The target was an (S)-ureidoglycine aminohydrolase cupin domain-containing protein from Actinomycetes, or possibly one domain of it. Its site joined a proline-rich, acidic stretch near the N terminus to a helix near the C terminus bearing hydrophobic and basic side chains.

Target sequence: MNTTSIVAVRLDDVELRDDPIDPAWIREGAPVARSGQWATSADRTTTTHVWDCTAGRFDWHFGVDEIVHIVEGSVIVSSADSEPRTLRAGDAALFRAGTTALWEVPEYVRKHAVLRRHLSPAARFTQKVEDRLRRILGR

Starting binder, a 64-residue minibinder with two helices: SKKAIQKKYAALIEKAEDDYFEEAGVILGKGPVTEESEREMEELEAAYERERKRLLQEFKEAMQ

The two are predicted to dock like this:
Amino acid sequence: MNTTSIVAVRLDDVELRDDPIDPAWIREGAPVARSGQWATSADRTTTTHVWDCTAGRFDWHFGVDEIVHIVEGSVIVSSADSEPRTLRAGDAALFRAGTTALWEVPEYVRKHAVLRRHLSPAARFTQKVEDRLRRILGR
Amino acid sequence: SKKAIQKKYAALIEKAEDDYFEEAGVILGKGPVTEESEREMEELEAAYERERKRLLQEFKEAMQ
């Protein structure tokens, strides 16, 4: 891992590899998703990624806080407590851990994302159990 | 069919997660969190994530 005081990239230079969406999350279409991680904090709680995706509709179950910046294209996002909103290049959003959002990609979207995970493995386990129960009860 | 493939892989991924929950329960049920139990959980998480990624890649290939 690069440990210099500054880690910098051009987002367009981050290599993207296949990162298929969980089939249980897909509502419509055959979205093709890719991601590339380009930095990690010293305590490994925070990671930064570029992600893109083709047309489809899917439920994204957020296991961690995710701060998203749209860099290209668009996505329509909504949740149980949030009306549909289109995010396009220049827009940003926070998706809170333990929540679910419907993502609808009309054609294509590319984003930069910052993910924050719990420091301890036990806390991450507890979060995963809660996320699983929430998905079951929300059906 | 494509719906059958989606259902198959959703079930396989759920089983991988069930195995993770079961094994995590054994590790964390031994007592208070220690450096050793944190190391065991890190290894378990890595194994689970590897299996999940493997299944997702198979799912993508099956849908082609």

All structures and outcomes here were computed predictions, untested by experiment. Each variant added a binder mutation to the working design, the best one so far, and only improvements were carried forward.

Predicted engagement of the target by the Glu42Tyr variant persisted about unchanged. Both side chains lay against target Pro121 from the binder's second helix, so the ring found no new partner, and glutamate stayed.

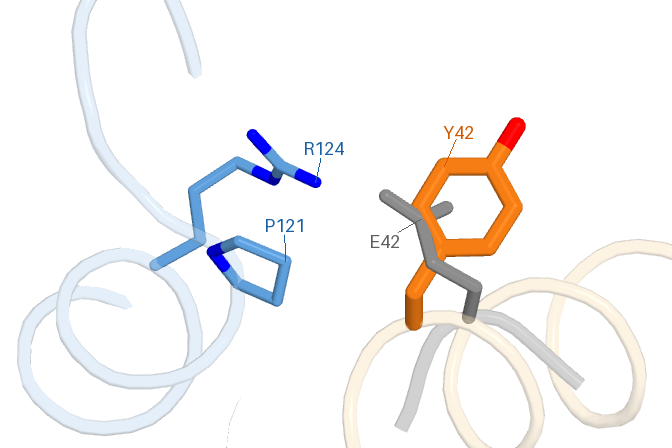
Glu42Tyr beside target Pro121 and Arg124, with the old side chain gray, the new one orange and target residues blue. Throughout, dashed lines are the polar contacts of just the one model drawn; some don't hold up in repeat predictions, and the text doesn't count them.

Phe21Met, in the first helix, seemed to leave predicted affinity where it was. Methionine reached the same target residues as phenylalanine (Phe125, Lys128, Val129 and Arg132), suggesting that a long, flexible hydrophobic chain could substitute for the ring. Nearby salt bridges rearranged, and the mutation was not kept.

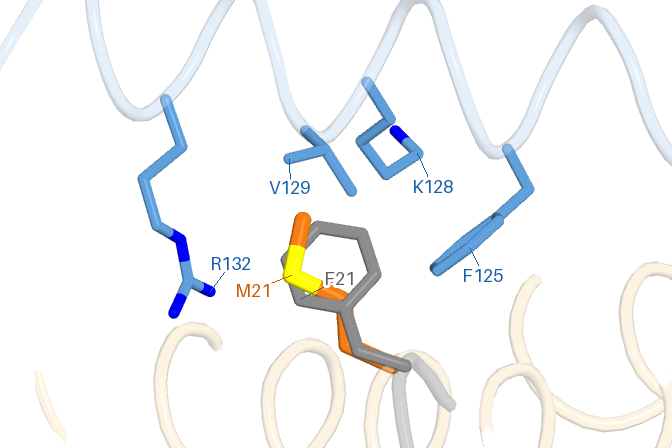
Phe21Met with target Phe125, Lys128, Val129 and Arg132.

The modelled interface for Glu45Asp was far worse than that of the working design. This second-helix glutamate had formed a salt bridge with target Arg124, whereas the variant could not be placed reliably. Aspartate, with the same charge but one carbon fewer, may have lacked the reach.

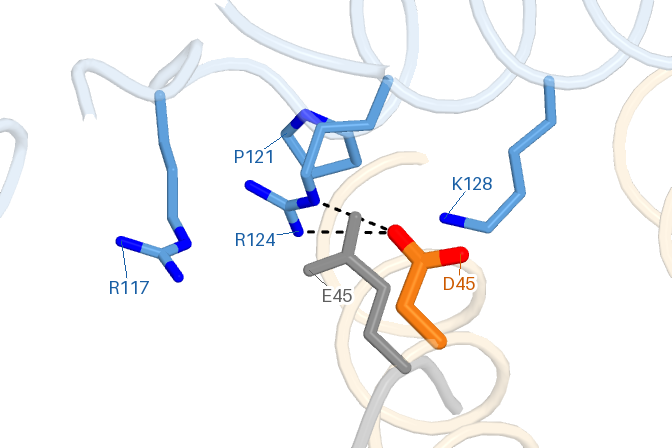
Glu45Asp with target Arg117, Pro121, Arg124 and Lys128.

The predicted interaction made by the Leu56Phe variant lost much of its strength. Leucine, late in the second helix, had rested on target Pro20, but with phenylalanine no dependable binding arrangement emerged. The larger, rigid ring possibly did not fit there.

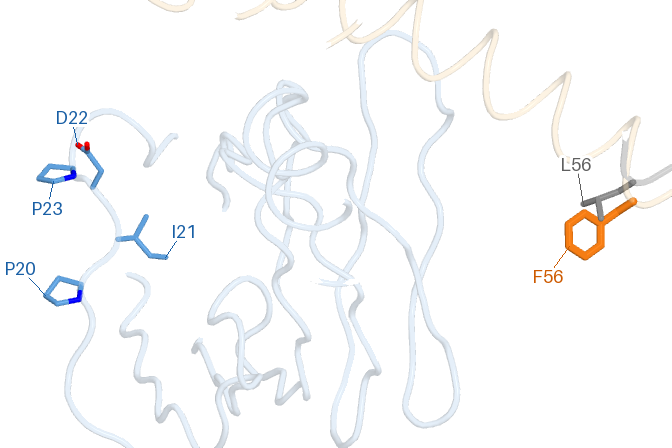
Leu56Phe with target Pro20, Ile21, Asp22 and Pro23.

Computed engagement by the Glu45Trp variant waned. Tryptophan lay along target Arg124 and Lys128, but the salt bridge to Arg124 disappeared, as did that from binder Glu49 to Lys128. New hydrogen bonds from binder Gln6 to the target backbone did not compensate. Together with the aspartate result, this suggested that position 45 needed both charge and length.

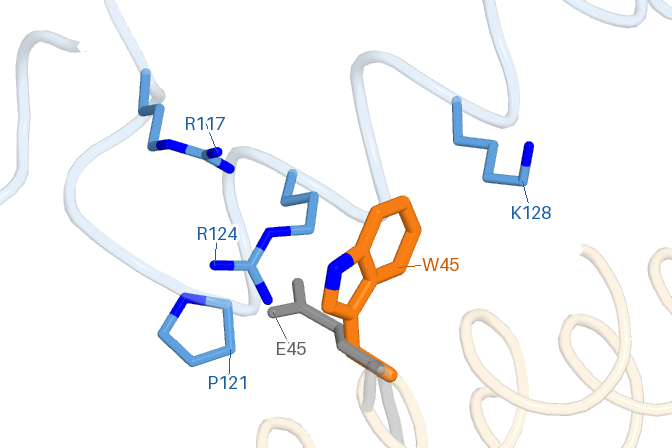
Glu45Trp with target Arg117, Pro121, Arg124 and Lys128.

Lys60Arg appeared to leave predicted affinity higher, and it entered the working design. Near the end of the second helix, arginine preserved lysine's packing against target Asp18 and Pro20 and its salt bridge to that aspartate, while also reaching target Val32. Its broad guanidinium group probably covered more of this loop surface without giving up the charge pair.

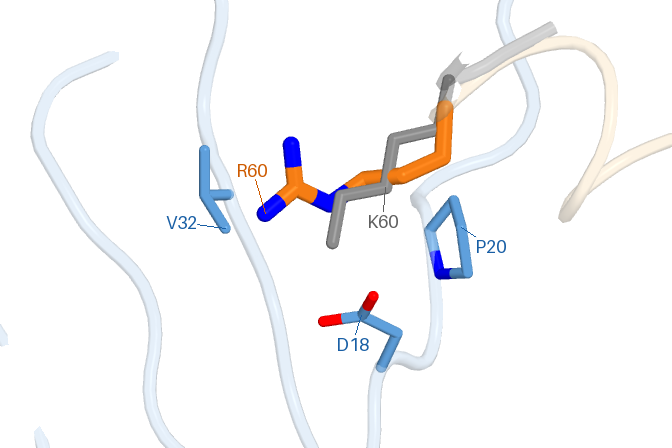
Lys60Arg with target Asp18, Pro20 and Val32.

For Ala24Trp, the computed interface was worse than the working design's. The first-helix alanine had touched target Phe125, and tryptophan extended to target Pro121 and Ala122 as well. However, binder Leu28 lost its hold on Ala122 and Phe125, so the bulky ring apparently displaced useful packing.

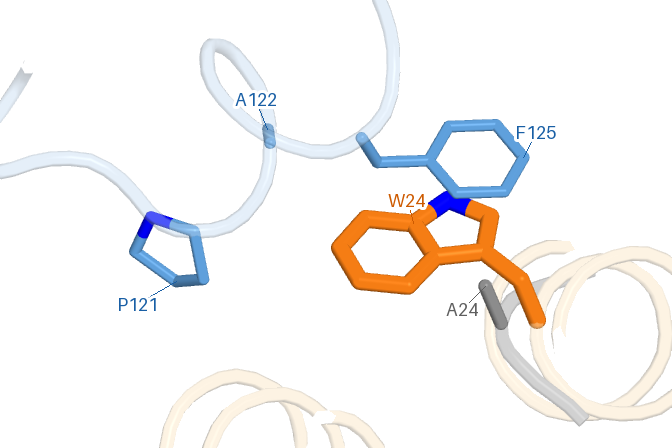
Ala24Trp with target Pro121, Ala122 and Phe125.

The modelled interaction made by the Tyr20Leu variant lost strength. From the first helix, tyrosine had spanned target Phe125 and Lys128. Leucine met only the lysine, and binder Leu28 left target Ala122. The shorter aliphatic chain seemed a poor replacement for contact between aromatic rings.

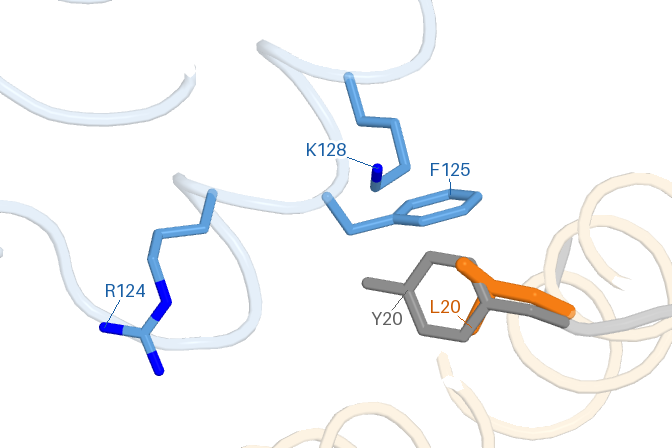
Tyr20Leu with target Arg124, Phe125 and Lys128.

Predicted engagement by the binder's Asp18Glu variant fell sharply. Either acid at this first-helix position formed a salt bridge with target Arg132, so the contacts did not explain the loss.

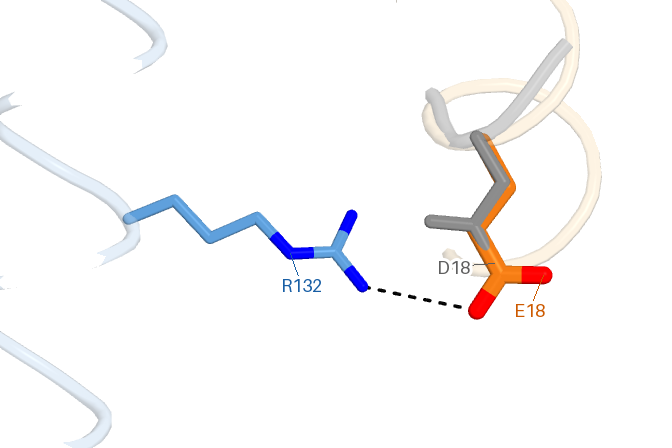
Binder Asp18Glu with target Arg132.

Phe21Ile seemed to leave expected affinity lower. Isoleucine retained target Phe125 but gave up Lys128, Val129 and Arg132, and a new salt bridge from binder Glu17 to Lys128 did not make up for it. Since methionine had been tolerated, the likely fault was isoleucine's short, branched shape more than the missing ring.

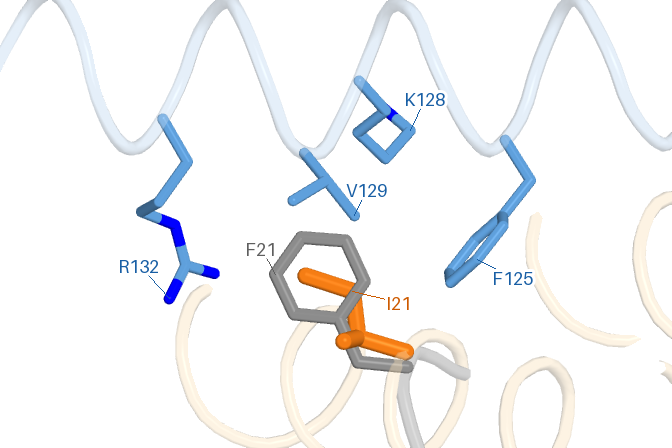
Phe21Ile with target Phe125, Lys128, Val129 and Arg132.

The interface predicted for Gln6Ile was much poorer than the working design's. Glutamine, early in the first helix, had leaned on target Pro23, while the variant's position on the target was uncertain. A polar side chain may have suited this edge of the site, though the cause remained unclear.

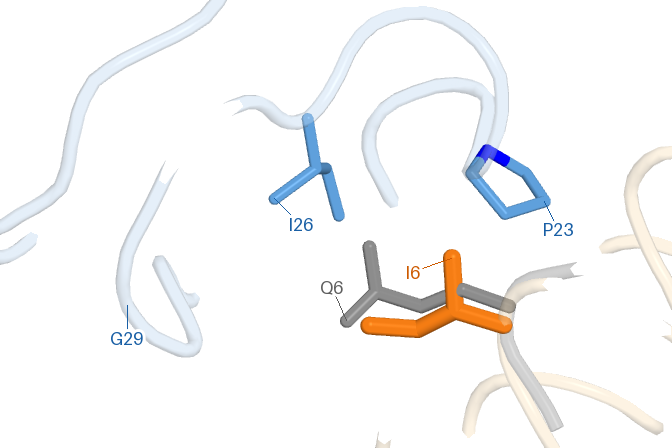
Gln6Ile with target Pro23, Ile26 and Gly29.

The computed interaction made by the Gly25Met variant gained strength. Glycine had made no consistent contact, whereas methionine reached from the first helix to target Phe125. It plausibly filled empty space beside the ring, and it may also have steadied the helix. The working design now carried Gly25Met and Lys60Arg.

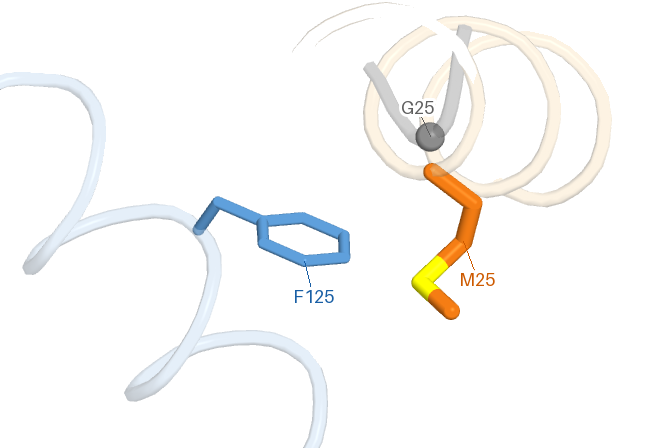
Gly25Met with target Phe125.

When Phe21Ile was tried on this new background, predicted engagement waned steeply. Isoleucine again held only target Phe125. This time binder Val33 also left target Ala122, and binder Glu38 lost its hydrogen bonds to target Ser120 and the Ala122 backbone. The neighboring methionine evidently could not cover for the shortened side chain.

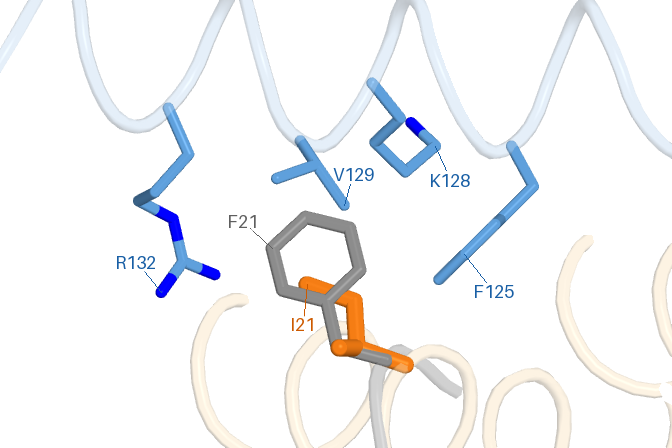
Phe21Ile beside target Phe125, Lys128, Val129 and Arg132.

Tyr20Trp appeared to leave modelled affinity far lower. Tryptophan kept target Phe125 and Lys128 and added Arg124, but the hydrogen bonds from binder Glu38 vanished, along with the salt bridge from binder Glu14 to target Arg132. Accommodating the larger ring may have shifted the binder away from these polar partners.

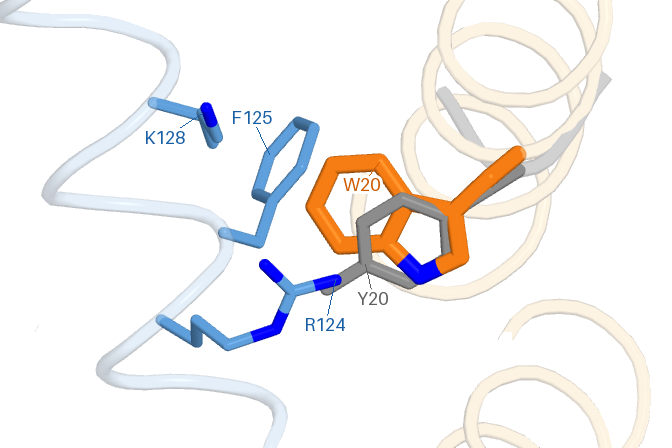
Tyr20Trp with target Arg124, Phe125 and Lys128.

With Tyr20Met, the computed interface was far worse than the working design's. Like leucine, methionine touched target Lys128 but missed Phe125, and binder Leu28 parted from target Ala122. The flexible chain that had stood in for a ring at binder position 21 apparently could not do so here.

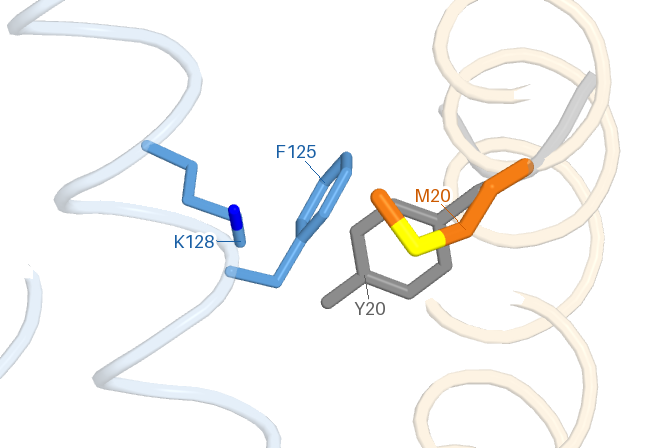
Tyr20Met with target Phe125 and Lys128.

The predicted interaction made by the Gln57Lys variant weakened. This second-helix glutamine had only grazed target Asp18 and Pro20. Lysine made no lasting contact despite the nearby acid, while binder Gln6 gained contact with target Ile26. These small changes offered no clear reason for the decline.

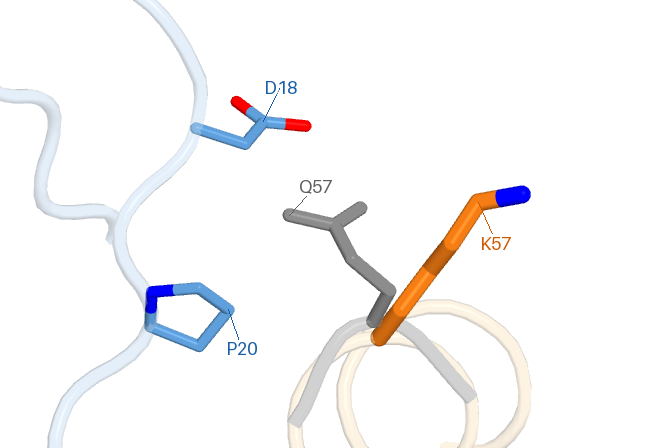
Gln57Lys with target Asp18 and Pro20.

Modelled engagement by the binder's Ala24Gly variant intensified, and the mutation joined the working design. Glycine merely brushed target Phe125, where alanine had packed, and binder Glu49 lost its salt bridge to target Lys128. In exchange, binder Met25 reached target Val129 and binder Glu38 settled against target Ser120. Removing the methyl group perhaps let the helices sit closer to the target, consistent with tryptophan's poorer result here.

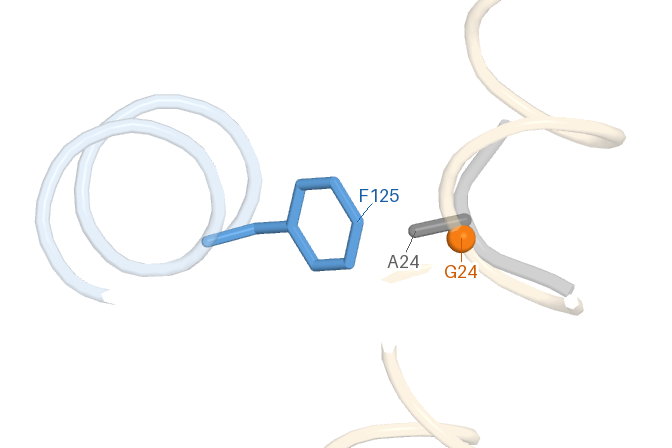
Binder Ala24Gly with target Phe125.

The predicted interface for Ala10Pro fell far below that of the working design. Alanine had nestled against target Pro23 and Ala24, while proline held no stable contact. Binder Ile13 also left Pro23, and binder Arg52 lost its salt bridge to target Asp22. Proline cannot donate a backbone hydrogen bond and probably distorted the first helix.

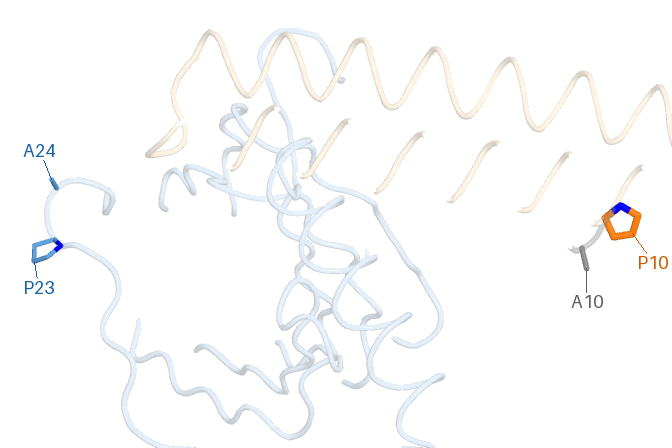
Ala10Pro with target Pro23 and Ala24.

The computed interaction made by the Tyr20Asp variant lost a great deal of strength. Tyrosine had covered target Phe125 and Lys128, but the variant gave no trustworthy placement. Although aspartate could in principle pair with the lysine, a short, charged group likely suited the adjacent phenylalanine poorly.

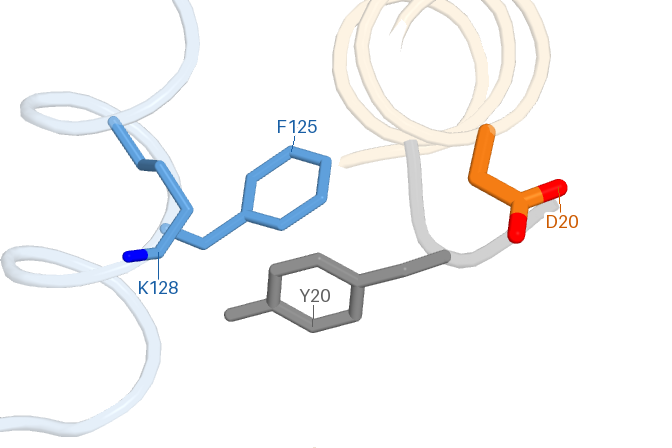
Tyr20Asp, overlaid on the earlier design's pose, with target Phe125 and Lys128.

The best design overall combined Ala24Gly, Gly25Met and Lys60Arg. It was predicted to bind far better than the starting binder, with a confidently modelled interface.

Final sequence: SKKAIQKKYAALIEKAEDDYFEEGMVILGKGPVTEESEREMEELEAAYERERKRLLQEFREAMQ

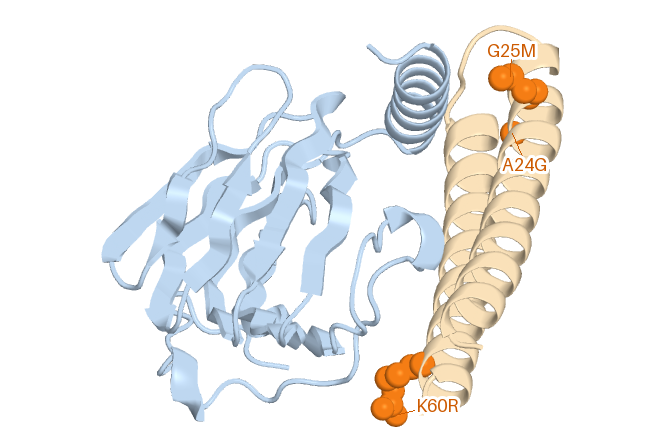
The whole final complex, with the target pale blue, the binder pale orange and side chains that differ from the start as orange spheres.

The predictions favored a binder that surrounded target Phe125 with fitted hydrophobic side chains. That meant tyrosine at binder position 20, phenylalanine or the similarly far-reaching methionine at 21, methionine at 25 and glycine at 24, supported by Leu28 and Met41. Around this core, binder Glu17 and Asp18 paired with target Arg132, binder Glu45 paired with target Arg124, and binder Glu38 hydrogen-bonded to target Ser120 and the Ala122 backbone. At the acidic stretch, binder Arg52 and Arg60 met target Asp22 and Asp18 respectively, while binder Ala10, Ile13, Leu56 and Phe59 covered the target's prolines.

The predictions disfavored added bulk at binder positions 24 and 56, isoleucine at 6 or 21, proline at 10, lysine at 57 and every tested replacement of Tyr20. They also favored keeping each acid at its original length, with aspartate at binder position 18 and glutamate at 45, since preserving the charge alone was not enough.